Engineer: The target, the RshA repeat element core protein from Enterobacteriaceae, offers a sheet of strands where greasy and charged side chains lie close together. A helical minibinder must cover the first kind without stranding the second.

Target: MTWSRYGQLLTVTDCSGYVTRYDHDRFGQVTAVHREEGLSQYRAYDSRGQLIAVKDMQGHETRYEYNAAGDLTAVIAPDGSRNGTQYDAWGKAIRTTQGGLTRSMEYDAAGRVIRLTSENGSHTTFRYDVLDRLIQETGLTAAHSVITTT

Starting binder: MSRKALSLAVIPRMKITAENDPGEDGRRLRRSADAIEAKVNALSPDHPNYDDLMQLYYTQLLNAHREYKRALARRRAAQ

Backbone model:
């Protein structure tokens, strides 16, 4: 990777030697991502500097919406499908809709997600170690534990 | 473009330098966001709990990045 003196990402070279290049506007925001063989994506921003669209060279566009606090509330795929996020008064995400599936989230005192609850009432719980590594997932629909080291 | 890459587009990569130092709280939050992004990138679609873990990690990444931006903004306003 190469970086500007202001910490902006300029290039990434993959393990095959292909270079991805990043264009920036006068505010330092990425306006284009150029891959080898003319594969490119283009980015648009609102007046607050928030990313509102990404468009590929085939015209497939993903759009992004935000609330007044600047929190991401929607991702709209090229096919028009919408993934949404709702926030509490403290700015924590409490409900998401993704692929037509709605889930709610509960947090521990450290602000880590400890439960995802689906709209049908099924849920998955999560436990963490002192290094914030996920060490257990437990699903409602099957009384079993899955231990995941991270 | 993959679904992971489109979801991560709202979370620009930035190297912390002397010119953009977000302070101790901001550095900690940036490191947390980087660690969570690594989990998102490593998660296999074949994992039996892929949908729930993807939702978990992506939610945590959005939260960490939001807190990093807020810490950076507070640092800049204090200068």
């Amino acid at each position: 990777m190469t970086w500007s003196r202001y910490g902006q990402l300029l290039t990434v070279t993959d393990c095959s030697g292909y270079v991805t290049r990043y264009d920036h506007d006068r505010f330092g925001q990425v306006t284009a991502v150029h891959r080898e063989e003319g594969l490119s994506q283009y980015r648009a921003y609102d007046s607050r500097g928030q990313l509102i669209a990404v468009k590929d060279m085939q015209g497939h566009e993903t759009r992004y919406e935000y609330n007044a606090a600047g929190d991401l509330t929607a991702v709209i795929a090229p096919d028009g499908s919408r993934n949404g996020t709702q926030y509490d008064a403290w700015g924590k995400a409490i409900r998401t809709t993704q692929g037509g599936l709605t889930r709610s989230m509960e947090y521990d005192a450290a602000g880590r997600v400890i439960r995802l609850t689906s709209e049908n009432g099924s849920h998955t719980t999560f436990r963490y170690d002192v290094l914030d590594r996920l060490i257990q997932e437990t699903g409602l629909t099957a009384a079993h534990s899955v231990i995941t080291t991270t | 473009m993959s679904r992971k890459a489109l979801s991560l587009a709202v979370i620009p990569r930035m190297k912390i330098t002397a010119e953009n130092d977000p302070g101790e709280d901001g550095r900690r939050l940036r490191r947390s966001a980087d660690a969570i992004e690594a989990k998102v990138n490593a998660l296999s679609p074949d994992h039996p709990n892929y949908d729930d873990l993807m939702q978990l990690y992506y939610t945590q990444l959005l939260n960490a990045h939001r807190e990093y931006k807020r810490a950076l903004a507070r640092r800049r306003a204090a200068q």

Analyst: All structures and outcomes here are model predictions, so experiments might show something different. Each mutant is compared with the parent, the best design so far.

Engineer: Does R13M raise binding?

Analyst: It doesn't; predicted binding is flat. Arg13, in binder helix 1, only grazes target Trp3 and Leu9, and methionine finds no lasting partner. The binder shifts, trading contacts elsewhere, and the parent stays.

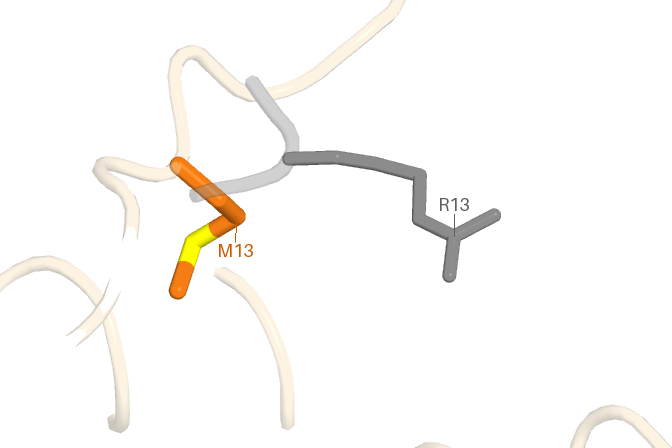
R13M, with the old side chain gray and the new orange; target residues, blue in other close-ups, are too distant to appear. Here and below, any dashes link polar atoms that lie close in one sampled model; the text counts only contacts that most of the models share.

Engineer: Would you expect T59I/R66H to help engagement?

Analyst: No, modelled engagement seems unaffected. In helix 3, Ile59 keeps threonine's contact with target Met105 and adds Ala93. His66 rests against target Asp71 and Tyr87, giving up arginine's salt bridge to Asp71 and hydrogen bond to the Gly91 backbone. The two effects may cancel, or both may be small.

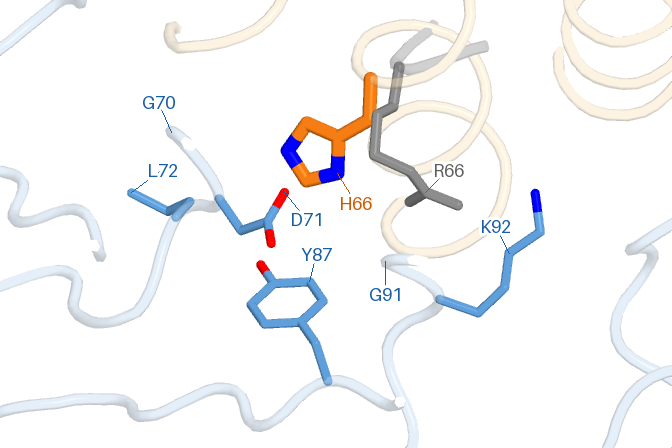
R66H beside target Asp71, Tyr87 and Gly91.

Engineer: Should L53Q/Y57M leave binding intact, or change it?

Analyst: Leave it intact, by prediction. Gln53 hydrogen-bonds to target Glu137, where leucine simply packs, and Met57 loses tyrosine's faint contact with target Leu134. The pose also moves binder Asp52 near that glutamate, possibly offsetting the new bond.

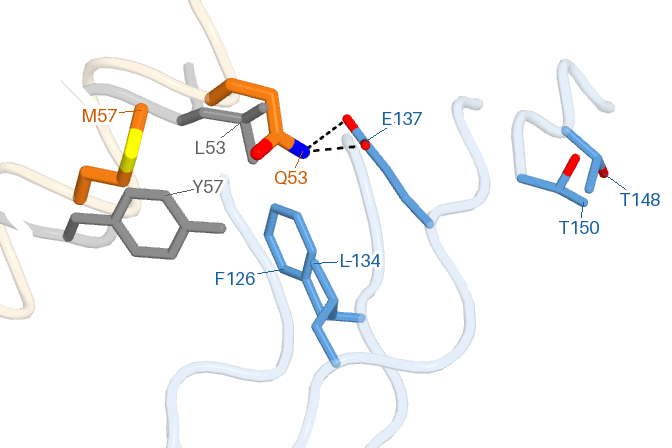
L53Q/Y57M near target Phe126, Leu134 and Glu137.

Engineer: Quick check on Q55M: gain, loss, or wash?

Analyst: A predicted wash. Methionine gives up glutamine's hydrogen bond to target Thr96 but extends its packing to Gln98 and Met105. As the binder shifts, its Asn63 loses a bond to target Tyr107.

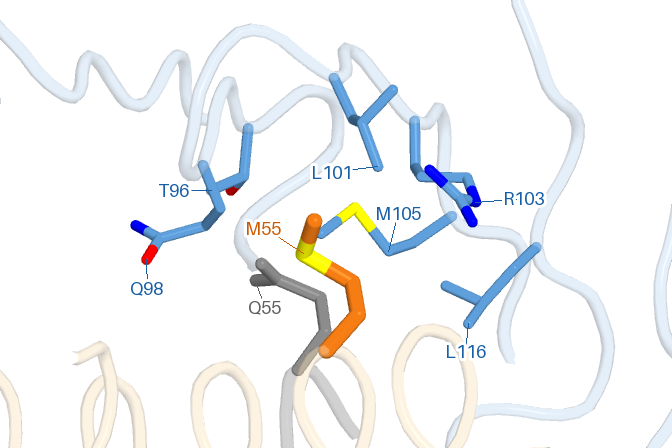
Q55M among target Thr96, Gln98 and Met105.

Engineer: How does N20M/Q55N fare against the parent?

Analyst: It is predicted to fare worse. In the parent, Asn20 brushes target Gly7, while Gln55 bonds to target Thr96 and lies against Arg103 and Leu116. The mutant cannot be placed reliably, so contacts cannot explain the loss or single out either substitution.

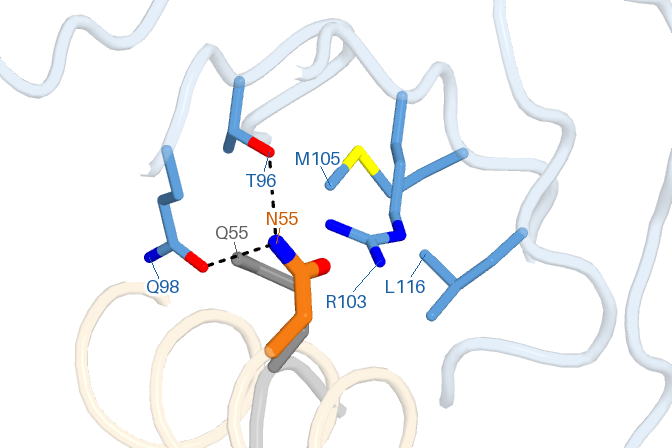
Q55N with target Thr96, Arg103 and Leu116.

Engineer: Say whether R66S raises binding.

Analyst: It does, by a large predicted margin, and this mutant becomes the parent. Serine replaces the salt bridge to target Asp71 with a hydrogen bond and still touches Gly91. The binder resettles, bringing its Pro12 onto target Leu51 and its Arg28 to target Asp132. A small polar residue may let helix 3 sit better against these loops than arginine or histidine does.

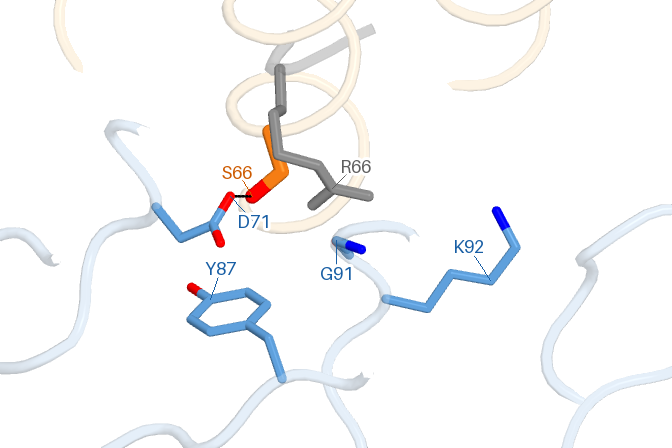
R66S beside target Asp71 and Gly91.

Engineer: Would you expect L6H/R70A to help?

Analyst: No, it should greatly hinder modelled engagement. Alanine removes Arg70's salt bridge to target Asp71 and its packing against Trp90, while His6 loses only a glancing contact with target Gln98. Position 70 looks the likelier cause, though the pair cannot establish that.

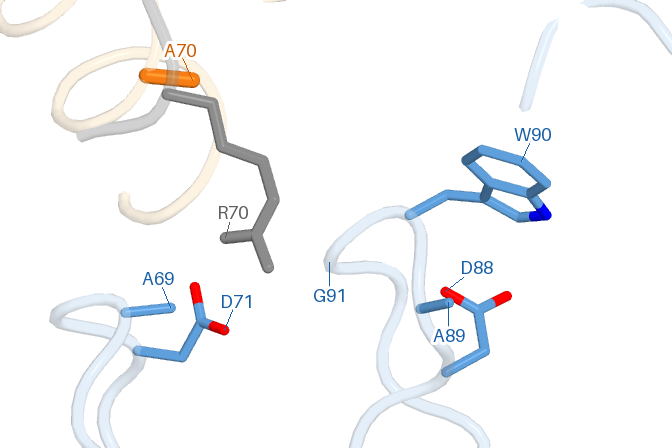
R70A near target Asp71 and Trp90.

Engineer: Should R28M leave binding intact, or change it?

Analyst: Change it, for the worse, in the prediction. Arg28, in helix 2, pairs with target Asp132 while lying near the like-charged Arg112. Methionine touches both but carries no charge, suggesting the attraction is worth more than the repulsion costs.

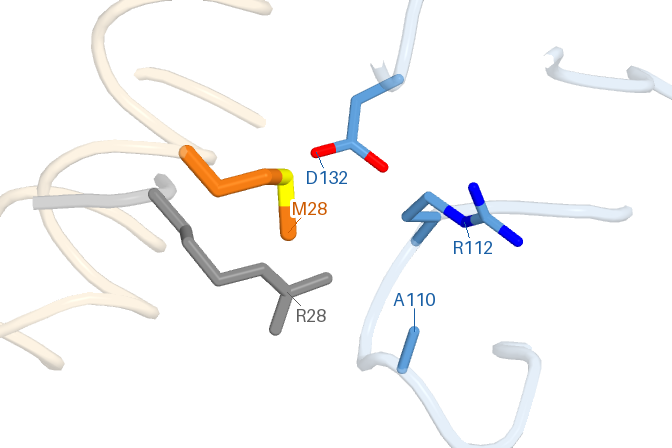
R28M with target Arg112 and Asp132.

Engineer: And R70M: gain, loss, or wash?

Analyst: A large predicted loss. There is no trustworthy pose to inspect, but methionine cannot reproduce arginine's salt bridge to target Asp71. A long side chain alone appears insufficient here.

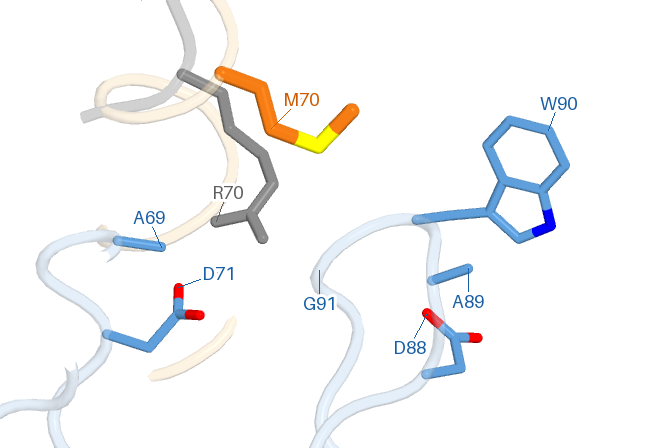
R70M near target Asp71 and Trp90.

Engineer: How does Q55N fare by itself?

Analyst: Far worse, as computed. In this parent, Gln55 hydrogen-bonds to target Gln98 and Arg103. Asparagine, one carbon shorter, keeps the packing and the Gln98 bond but loses the other. Since methionine is tolerated in the starting design, reach may matter more than any particular bond.

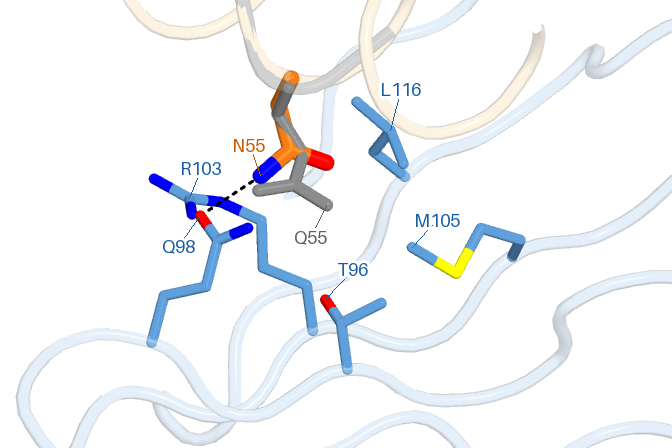
Q55N among target Gln98, Arg103 and Leu116.

Engineer: Does L53A/L62K raise binding?

Analyst: It doesn't; it sharply lowers predicted binding. Ala53 hardly reaches target Glu137. Lys62 keeps leucine's contacts with target Leu72 and Thr85 and adds a bond to Thr85, but puts a charge on a largely greasy patch, and the binder moves. Either the lost packing or the cost of burying charge could be responsible.

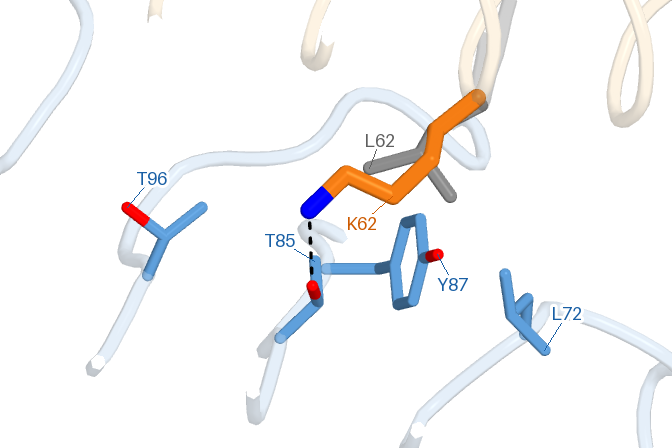
L62K against target Leu72, Thr85 and Tyr87.

Engineer: Would you expect K69S to help?

Analyst: No, computed engagement seems unaffected. Lysine lies against target Gln50 and Gly70. Serine lets go of Gln50 but hydrogen-bonds to the Gly70 backbone, apparently an even exchange.

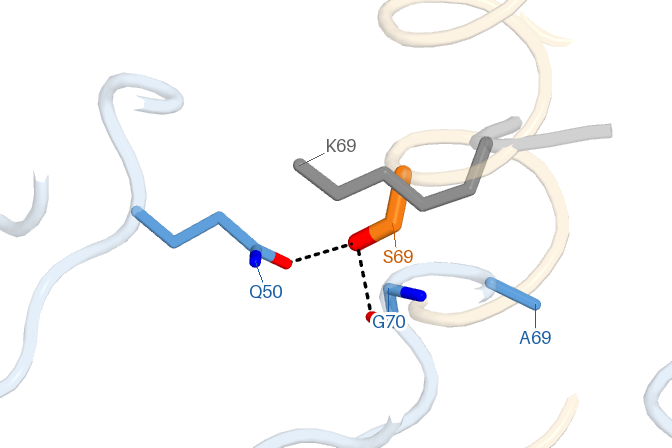
K69S beside target Gln50 and Gly70.

Engineer: Should I expect D52F to change binding?

Analyst: Yes, much for the worse, by prediction. Asp52, early in helix 3, hydrogen-bonds to target Thr124 and touches Leu116. Phenylalanine retains only packing against Thr124, and binder Leu53 and Gln55 also lose contacts. The ring probably fits poorly where a short polar group sits well.

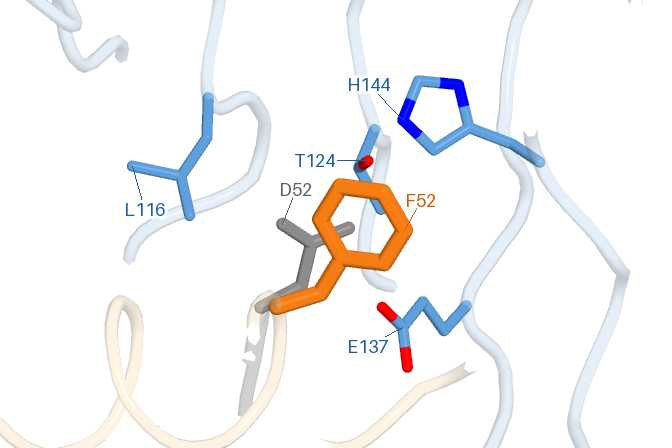
D52F near target Leu116 and Thr124.

Engineer: Quick check on R3M/K69R: gain, loss, or wash?

Analyst: A predicted gain, and both substitutions carry forward. Arg69 keeps lysine's packing and adds a hydrogen bond to the backbone of target Arg48. Met3 skims target Gln98, where Arg3 has no stable partner, and binder Asp52 regains a salt bridge to target Arg103. Neither substitution can be credited alone.

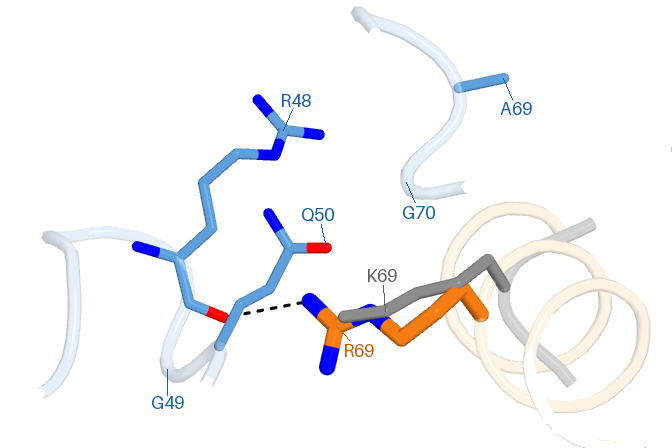
K69R with target Arg48, Gln50 and Gly70.

Engineer: How does S7D fare against this parent?

Analyst: Far worse, as modelled. Ser7 only just meets target Gln98, and aspartate holds on to nothing. Elsewhere, binder Asp52, His65 and Ser66 lose interactions, but the local contacts do not explain so large a drop.

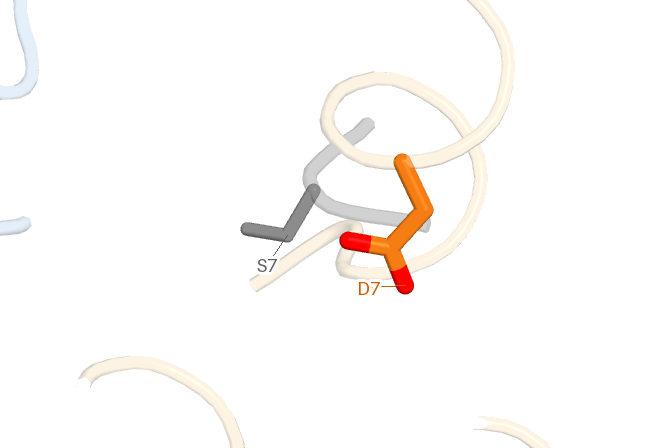
S7D, with the old binder overlaid on the new pose and no target residue near enough to draw.

Engineer: Say whether R69L raises binding.

Analyst: It doesn't; predicted binding is level, so Arg69 stays. Leucine touches target Gly70 but loses Gln50 and the Arg48 backbone bond. That cautions against attributing the R3M/K69R gain to this bond.

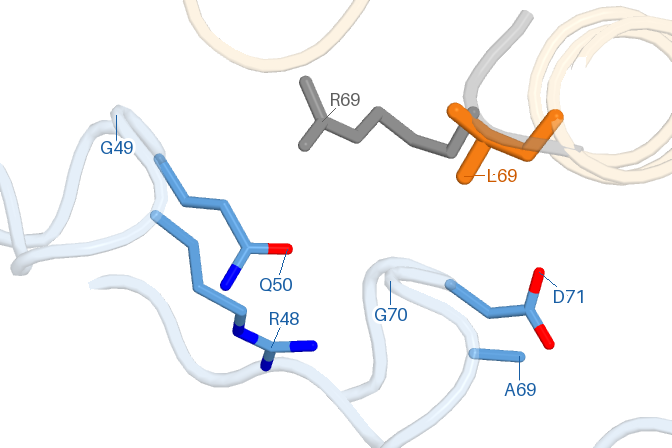
R69L near target Arg48, Gln50 and Gly70.

Engineer: Would you expect R70P to help?

Analyst: No, it is predicted to hinder engagement severely. Proline abandons target Asp71 and Trp90, and binder His65 and Arg69 lose their bonds to the target backbone. It may also distort the helix, but the missing arginine is common to every mutant at this position.

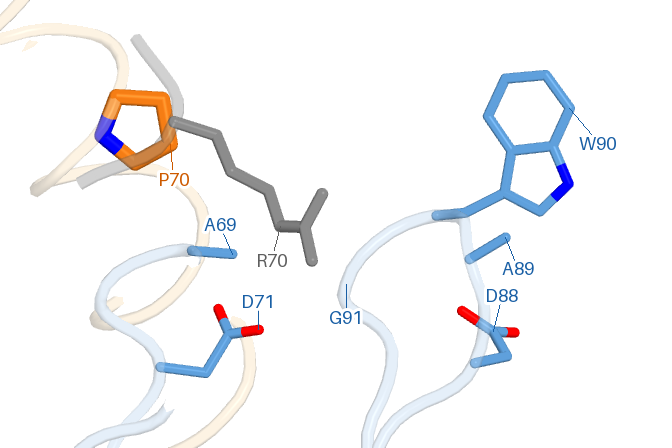
R70P beside target Asp71 and Trp90.

Engineer: Should P12E leave binding intact, or change it?

Analyst: Change it, for the better, in the prediction, and it is kept. Pro12 rests on target Leu51 and Tyr64, whereas glutamate hydrogen-bonds to Gln41. The binder repositions, its Met1 meeting target Ala77 and Gln98 and its Leu6 meeting target Val75, while Arg69 loses its backbone bond. Removing proline may also let helix 1 lie more favorably along the sheet.

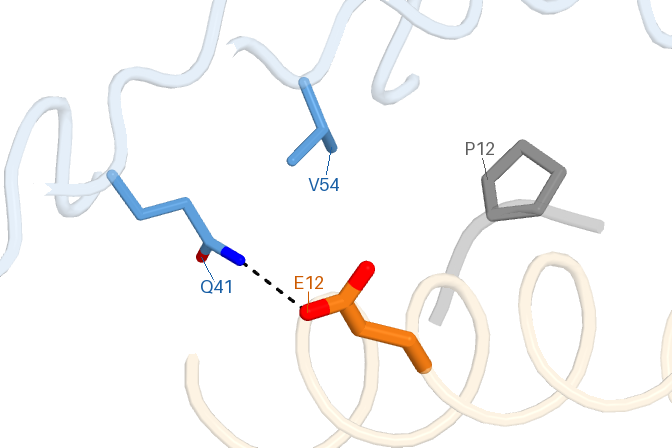
P12E with target Gln41 and Val54, the old binder overlaid on the new pose.

Engineer: Which design comes out best overall?

Analyst: The one carrying R3M/P12E/R66S/K69R. Its interface is confidently modelled, and it is predicted to bind far better than the starting design.

Its sequence: MSMKALSLAVIERMKITAENDPGEDGRRLRRSADAIEAKVNALSPDHPNYDDLMQLYYTQLLNAHSEYRRALARRRAAQ

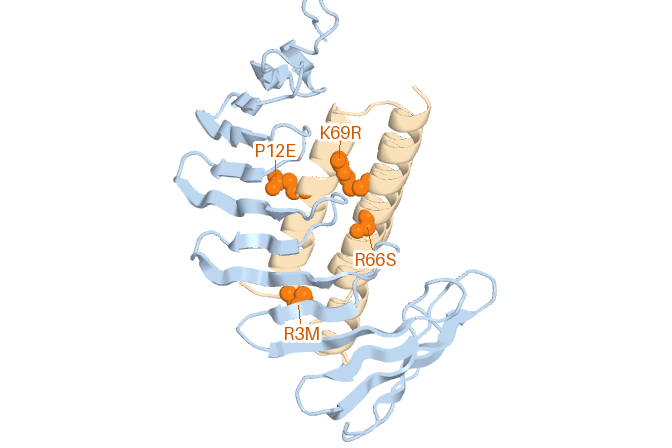
The final complex, with the target pale blue, the binder pale orange and the R3M/P12E/R66S/K69R side chains as orange spheres.

Engineer: So what does this target want from a binder?

Analyst: The predictions favor a helix 3 with a nonpolar middle: binder Leu56 on target Val113 and Phe126, and binder Leu62 on target Leu72 and Tyr87. Polar anchors flank it. Position 52 suits a short hydrogen-bond acceptor facing target Thr124, and position 55 needs glutamine's reach. At the other end, a small Ser66 and a positive Arg70 share target Asp71, with the arginine also covering Trp90.

In helix 1, glutamate is favored over proline at 12, and in the final pose binder Arg13, Glu19 and Asn20 add polar contacts with target Tyr66, Arg43 and Tyr45. Arginine is preferred to methionine at 28, although it is not among the final contacts, and position 69 is tolerant.

The predictions argue against replacing Arg70, shortening Gln55, or placing phenylalanine at 52 or aspartate at 7. They also disfavor trimming Leu53 while putting a charge at 62.